The target is a glutaredoxin domain-containing protein from Negativicutes, and the binder is an 86-residue minibinder.

Target: MVKVYSITVCPWCEKVKRYLKYRGIPYEEHNIEHDPAALEECRRISGDTIVPVTTADGKEYALSYDREKLDKILGITA

Starting binder: SNYLYFFFFEDKEGNRYVEIIVDGEYFVFEVPEDYNPDNFEYEDILRLFQSKGYVSEELVEDAKPEAAGVVEVTEEQYEELEKLIQ

Predicted structure:
Amino acid sequence: MVKVYSITVCPWCEKVKRYLKYRGIPYEEHNIEHDPAALEECRRISGDTIVPVTTADGKEYALSYDREKLDKILGITA
Amino acid sequence: SNYLYFFFFEDKEGNRYVEIIVDGEYFVFEVPEDYNPDNFEYEDILRLFQSKGYVSEELVEDAKPEAAGVVEVTEEQYEELEKLIQ
């Protein structure tokens, strides 16, 4: 299951979610603002609390709106 | 709830675009070089929608992200945009 770690007012979070929807990729959104478990997961995966963080396997991740990295971790070929 | 998200993009030819999200829908406009992402306000957004100069979302799929931001708007301003979009 693909996970997107986000905050509420976040332009790049919206852009990532739009891209996943466009590609038909189901995902869980984990807002880190008021969810300590989500914040800890985000920090553990990415080493920081800067969002969006997108991961499929909980190990590799894409930070912000990096299309090349997103495609790689999601197994998407252009 | 009263935020308009915007994204500036530049393609390999130097053309600039802005993508704006209104009520979950995405609208793209080509913008002149003098549009400044750091001074992009509701009045700029209104003018773009009034122009009805929509271009395809495909133009920004391979374009380079330049900047992004939000504009906080009143309920009345949001409704004004919705009337233009129909």
């Amino acid at each position: 299951m693909v996970k997107v770690y986000s905050i509420t007012v976040c332009p790049w979070c919206e852009k990532v979610k739009r891209y996943l929807k466009y590609r038909g990729i189901p995902y869980e959104e984990h807002n880190i603002e008021h969810d300590p478990a989500a914040l800890e997961e985000c920090r553990r995966i990415s080493g920081d609390t800067i969002v969006p963080v997108t991961t499929a396997d909980g190990k590799e991740y894409a930070l912000s709106y990096d299309r090349e990295k997103l495609d790689k971790i999601l197994g998407i070929t252009a | 709830s009263n935020y308009l998200y915007f994204f500036f993009f530049e393609d390999k030819e130097g053309n600039r675009y802005v993508e704006i999200i209104v009520d979950g829908e995405y609208f793209v406009f080509e913008v002149p070089e003098d549009y400044n992402p750091d001074n992009f306000e509701y009045e700029d957004i209104l003018r773009l929608f009034q122009s009805k100069g929509y271009v395809s979302e495909e133009l920004v799929e391979d374009a380079k992200p330049e900047a992004a931001g939000v504009v906080e708007v009143t309920e009345e301003q949001y409704e004004e945009l919705e009337k233009l979009i129909q």

The site comprises the target's helical residues Pro11, Trp12, Glu14, Lys15, Arg18, Tyr19, Lys21, Tyr22 and Arg67, with Thr8, Val9, Cys10 and Tyr65 in loops. All structures and binding outcomes here are computed predictions, not measurements. Mutations are always in the binder, and each mutant is built on and compared with the baseline, the best design so far.

The first mutant is Tyr5Phe/Phe9Tyr/Glu61Ile. On the first strand, Tyr5 hydrogen-bonds to the target's Thr8 backbone and lies against Val9, Pro11 and Glu14, while Phe9 grazes Lys15. Glu61, in a loop, makes a backbone hydrogen bond to the target's Arg67. The modelled interface improves, and this becomes the baseline. Phe5 trades the hydrogen bond for contact with Cys10, Tyr9 hydrogen-bonds to Lys15, and Ile61 keeps its backbone bond while reaching Tyr22. Extra nonpolar contact may help, but no single mutation can be credited.

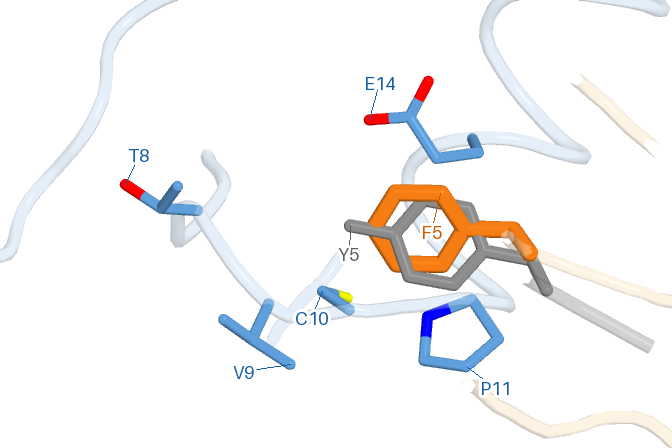
Tyr5Phe beside target Thr8 to Pro11 and Glu14, with the old side chain gray, the new one orange and target residues blue. Only one of the repeated predictions is pictured each time, with dashes for its possible hydrogen bonds; the description keeps to bonds found in a majority of the models.

Phe5Arg replaces the ring covering the target's Val9, Cys10, Pro11 and Glu14. The mutant badly underperforms in silico. It cannot be placed reliably on the target, probably because a flexible, charged chain suits this largely nonpolar patch poorly.

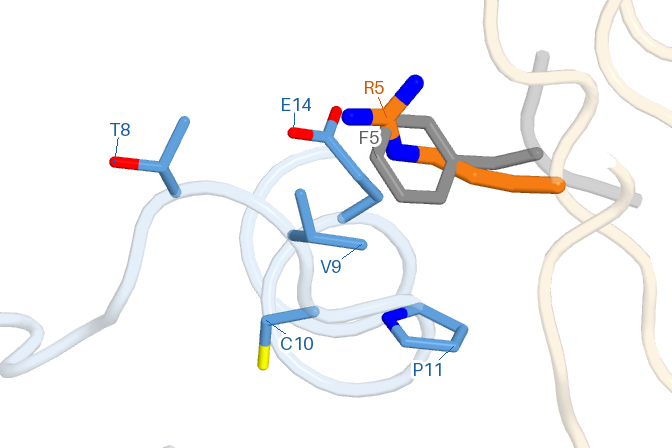
Phe5Arg with target Thr8, Val9, Cys10, Pro11 and Glu14.

Phe7Ala trims a neighboring ring on the same strand, which rests on the target's Pro11 and Lys15. The modelled interface deteriorates sharply, leaving no dependable binding mode. A methyl group presumably cannot fill the space against the proline ring and the lysine's hydrocarbon stem.

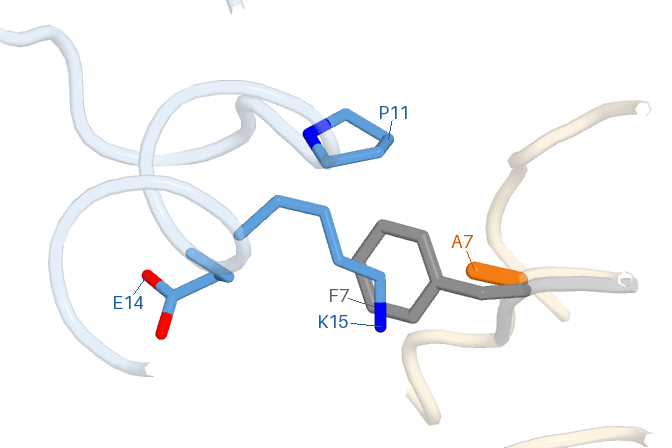
Phe7Ala with target Pro11, Glu14 and Lys15.

Tyr3Glu/Phe7Tyr/Ile61Glu alters the residues touching, respectively, the target's Val9, its Pro11 and Lys15, and its Tyr22 and Arg67. This mutant is far inferior by the score, and its placement is uncertain. Putting charges at two hydrophobic contacts may be responsible, though the effects are not separated.

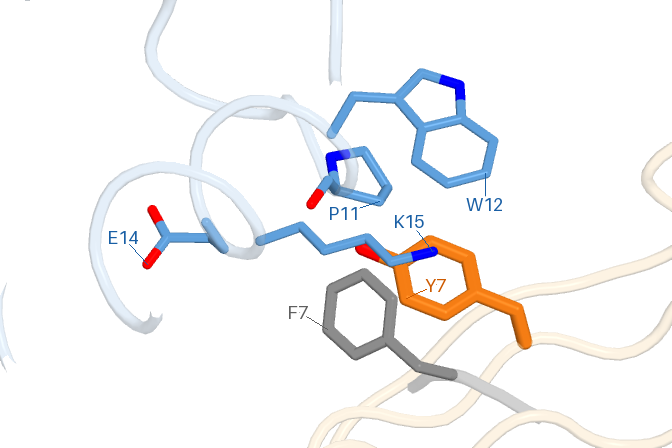
Phe7Tyr with target Pro11, Trp12, Glu14 and Lys15.

Asp34Gly changes a loop residue with no lasting target contact. The modelled interface is essentially unchanged, and the baseline stays. Gly34 also makes no steady contact, consistent with a position outside the interface.

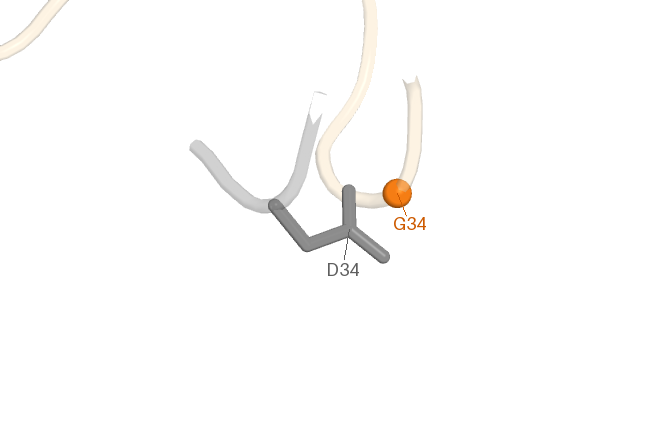
Asp34Gly, with no target residue near enough to draw.

Tyr26Asp, on the third strand, replaces a ring lying against the target's Arg18. The mutant outperforms the baseline by a wide margin in silico and replaces it. Asp26 forms a salt bridge with Arg18, as does the binder's Glu25, and Ile21 now touches that arginine while Glu19 lets go of it. A short polar side chain seems to engage the guanidinium group better than a bulky ring.

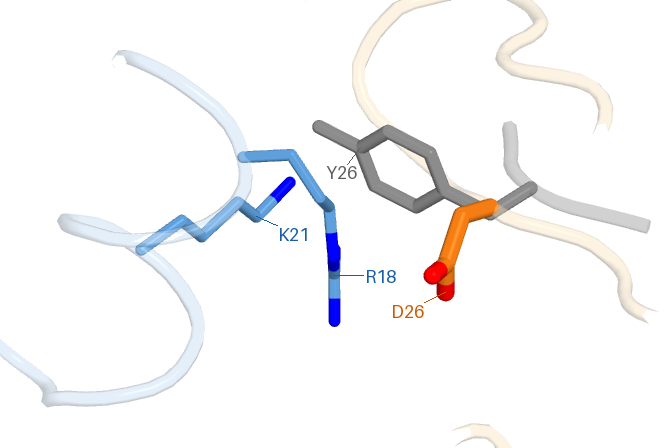
Tyr26Asp with target Arg18 and Lys21.

Asp26Asn removes the charge from that salt bridge to Arg18 while keeping the side chain's size. The modelled interface improves, and Asn26 is carried forward. It hydrogen-bonds to Arg18, and the binder's Glu58 gains contact with the target's Tyr22. Compact shape and polarity apparently matter more here than charge, perhaps because Glu25 and Glu57 already supply acids to the arginine.

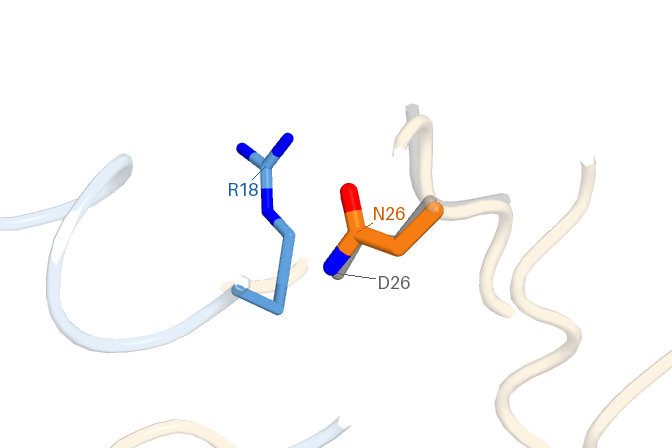
Asp26Asn with target Arg18.

Next is Tyr9Asp/Pro65Ile. Tyr9 hydrogen-bonds to the target's Lys15, and Pro65, on the fourth strand, touches the target's Trp12 and Tyr65. The pair is superior by the score and becomes the baseline. Asp9 has no persistent contact, whereas Ile65 reaches Lys15 as well as both aromatic residues, and the binder's Gly24 gains a backbone hydrogen bond to Arg18. Fuller packing by isoleucine is a plausible cause, but neither mutation is tested alone.

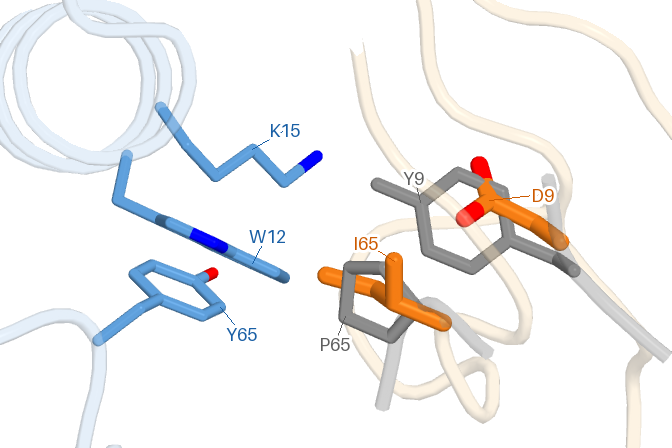
Pro65Ile and Tyr9Asp with target Trp12, Lys15 and Tyr65.

Ile65Gly removes the side chain lying against the target's Trp12, Lys15 and Tyr65. A large deterioration of the modelled interface follows. Gly65 holds none of these contacts, suggesting that the patch needs hydrophobic bulk; glycine may also loosen the strand.

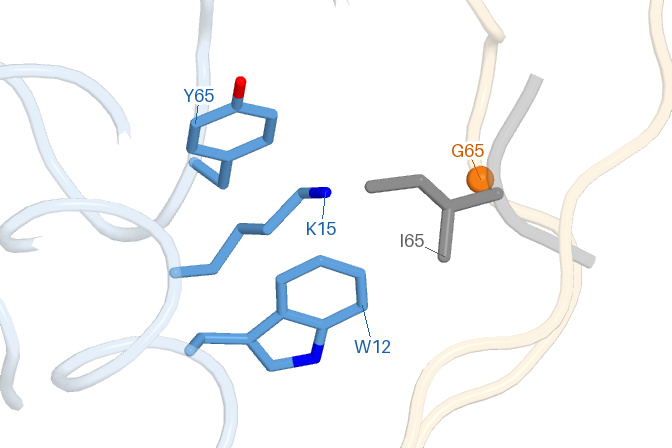
Ile65Gly with target Trp12, Lys15 and Tyr65.

Phe5Leu puts an aliphatic side chain in place of the ring over the target's Val9, Cys10, Pro11 and Glu14. In silico, it underperforms heavily. Leu5 retains only Pro11 and Glu14, and farther off the binder loses contacts with Arg18 and Lys21. Hydrophobicity alone seems insufficient, and a broad, flat ring may be needed to span the patch.

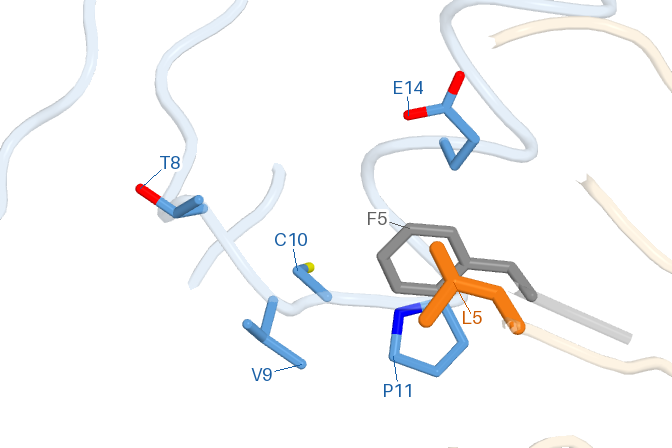
Phe5Leu with target Thr8, Val9, Cys10, Pro11 and Glu14.

Asn26Tyr restores the starting residue where asparagine hydrogen-bonds to the target's Arg18. The result is inferior by the score. Tyr26 touches Arg18 without that bond, the binder's Ile21 loses the arginine, and Gly24 loses its backbone bonds to Arg18 and Lys21. The ring probably crowds this polar cluster.

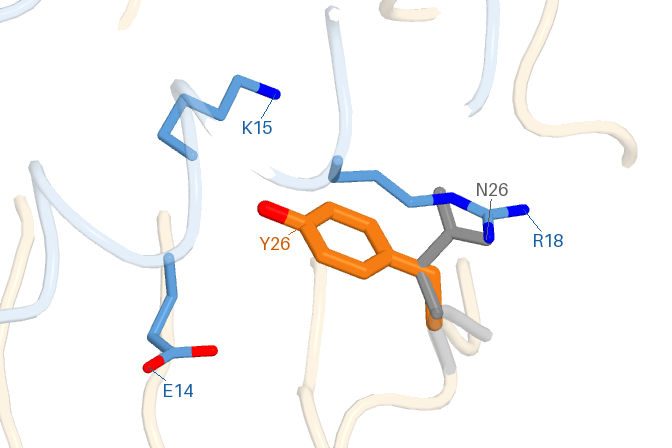
Asn26Tyr with target Glu14, Lys15 and Arg18.

Gly24Tyr adds a side chain to the loop residue whose backbone hydrogen-bonds to the target's Arg18 and Lys21. The modelled interface deteriorates. Tyr24 keeps only the Lys21 bond, and the binder's Glu25 shifts its salt bridge from Arg18 to Lys21. The loop may favor a backbone shape that glycine adopts more easily.

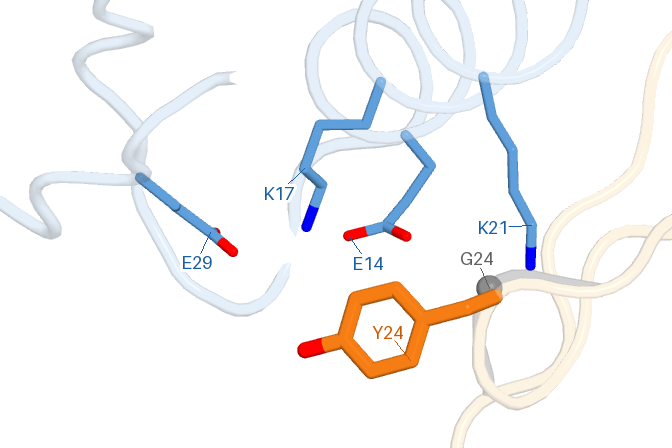
Gly24Tyr with target Glu14, Lys17, Lys21 and Glu29.

In Phe7His/Glu58Asp, the old ring contacts the target's Pro11, Trp12 and Lys15, and the loop glutamate leans on Tyr22. The mutant falls far below the baseline by the score. His7 hydrogen-bonds to the Pro11 backbone and still touches Lys15 but leaves Trp12, while Asp58 hydrogen-bonds to Tyr22. These new bonds apparently do not repay the lost packing, though either mutation could be responsible.

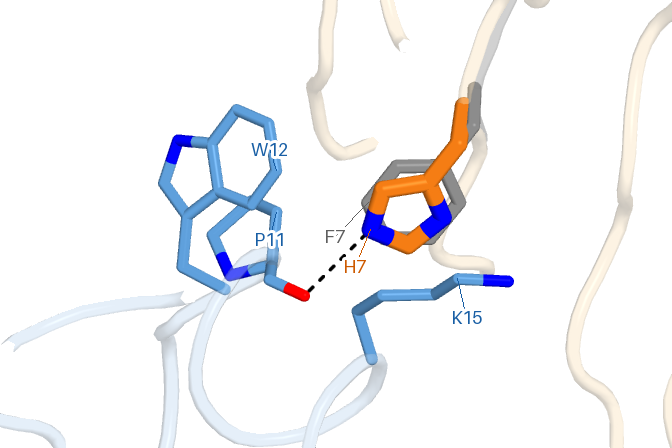
Phe7His with target Pro11, Trp12 and Lys15.

Tyr3Arg/Gly24Tyr changes the ring against the target's Val9 together with the glycine bonded to Arg18 and Lys21. It underperforms in silico, as Gly24Tyr does alone. Arg3 still touches Val9, and the binder's Phe7 loses Trp12. Tyr24 keeps both backbone bonds this time, so a missing bond cannot fully explain its cost, and the effect of Arg3 remains unclear.

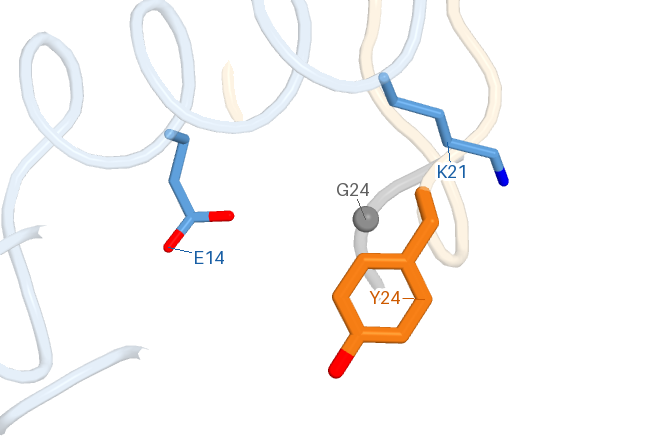
Gly24Tyr with target Glu14 and Lys21.

Glu57Gln/Glu58Gln neutralizes two loop acids, both touching the target's Tyr22, with Glu57 also salt-bridged to Arg18. The modelled interface deteriorates greatly. Neither glutamine stays in contact, and the binder's Glu25 again turns from Arg18 to Lys21. Negative charge likely holds this loop against the basic helix, although the share of each acid is unknown.

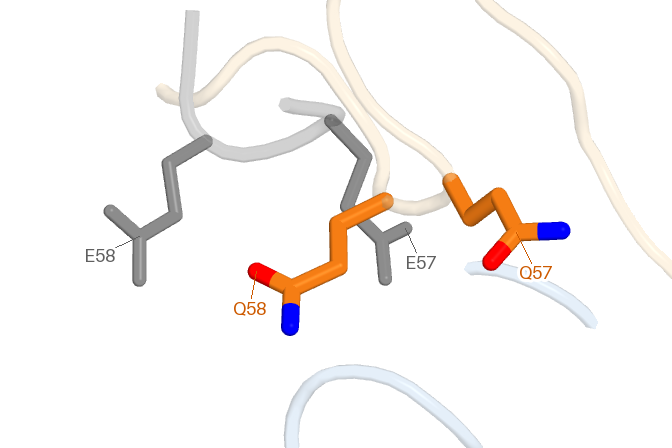
Glu57Gln/Glu58Gln, with the old binder laid onto the new pose and no target residue near enough to draw.

Glu19Gln, on the second strand, neutralizes the salt-bridge partner of the target's Lys15. By the score, this is inferior. Gln19 manages a hydrogen bond to the lysine, and the binder's Asn26 loses its bond to Arg18. Unlike position 26, this position seems to benefit from a full charge.

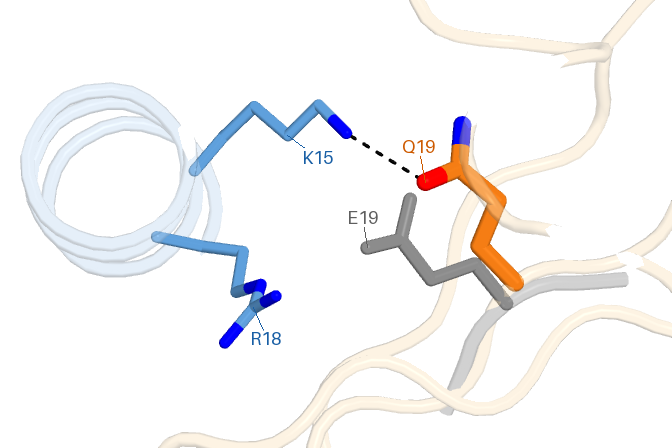
Glu19Gln with target Lys15 and Arg18.

Phe7Tyr, now on its own, adds a hydroxyl to the ring against the target's Pro11, Trp12 and Lys15. The mutant performs about equally in silico, and Phe7 is retained. Tyr7 stays against Pro11 and Lys15 and hydrogen-bonds to their backbone, but the Trp12 contact and the Asn26 bond to Arg18 disappear, so gains and losses may cancel. This tolerance points to Tyr3Glu or Ile61Glu in the earlier triple mutant, though that had a different baseline.

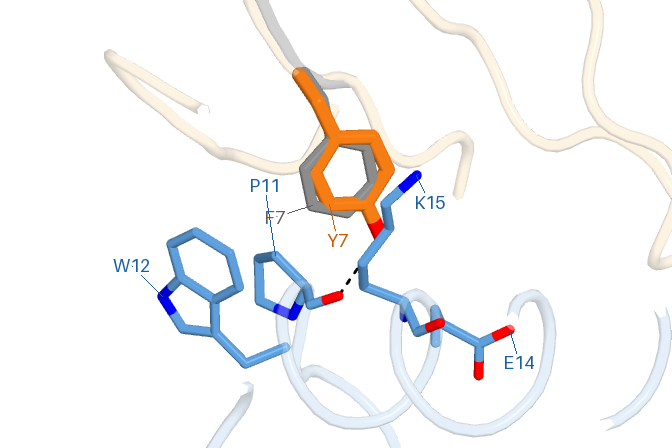
Phe7Tyr with target Pro11, Trp12, Glu14 and Lys15.

Phe7Met/Glu19Lys/Asp62Glu changes that same ring, the acid paired with the target's Lys15, and a loop acid paired with Arg67. The mutant is greatly inferior by the score, with no trustworthy arrangement on the target. Repulsion between Lys19 and the target's Lys15 and loss of the ring are both plausible causes, but neither is isolated.

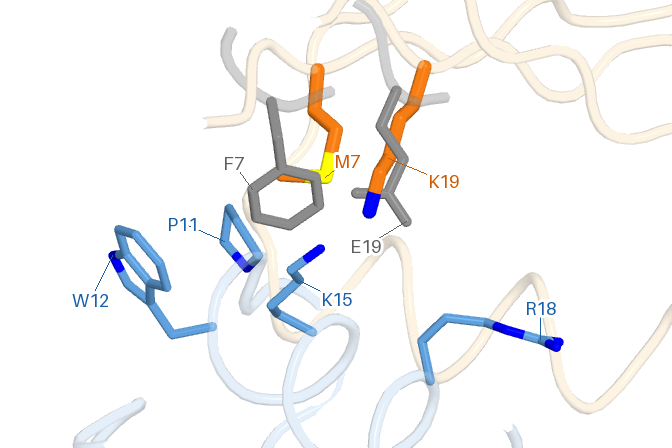
Phe7Met and Glu19Lys, laid onto the earlier design's pose, with target Pro11, Trp12, Lys15 and Arg18.

The best design overall is the baseline established by Tyr9Asp/Pro65Ile. It differs from the start by Tyr5Phe/Phe9Asp/Tyr26Asn/Glu61Ile/Pro65Ile, and its confidently modelled interface is far superior by the score.

Final binder: SNYLFFFFDEDKEGNRYVEIIVDGENFVFEVPEDYNPDNFEYEDILRLFQSKGYVSEELVIDAKIEAAGVVEVTEEQYEELEKLIQ

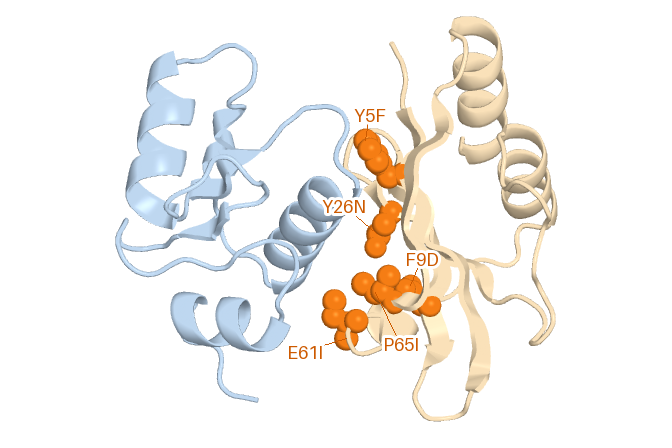
The final complex, with the target pale blue, the binder pale orange and side chains that differ from the start as orange spheres.

Against this target, the predictions favor hydrophobic cover over Val9 to Trp12, combined with polar and acidic partners for the basic residues alongside. The cover comes from phenylalanine at binder position 5, phenylalanine or tyrosine at 7, and isoleucine at 65, against the target's Trp12, Lys15 and Tyr65. Tyr3 against the target's Val9, Ile61 against Tyr19 and Tyr22, and Asp62 paired with Arg67 extend the interface, though none is tested alone.

On the polar side, the predictions favor an acid at binder position 19 for Lys15, glutamates at 57 and 58 beside Arg18 and Tyr22, glycine at 24, and a small polar residue at 26, preferably asparagine, for Arg18. They disfavor shrinking the side chains at 5, 7 or 65, placing arginine at 5, putting tyrosine at 24 or 26, and neutralizing Glu19 or the Glu57/Glu58 pair.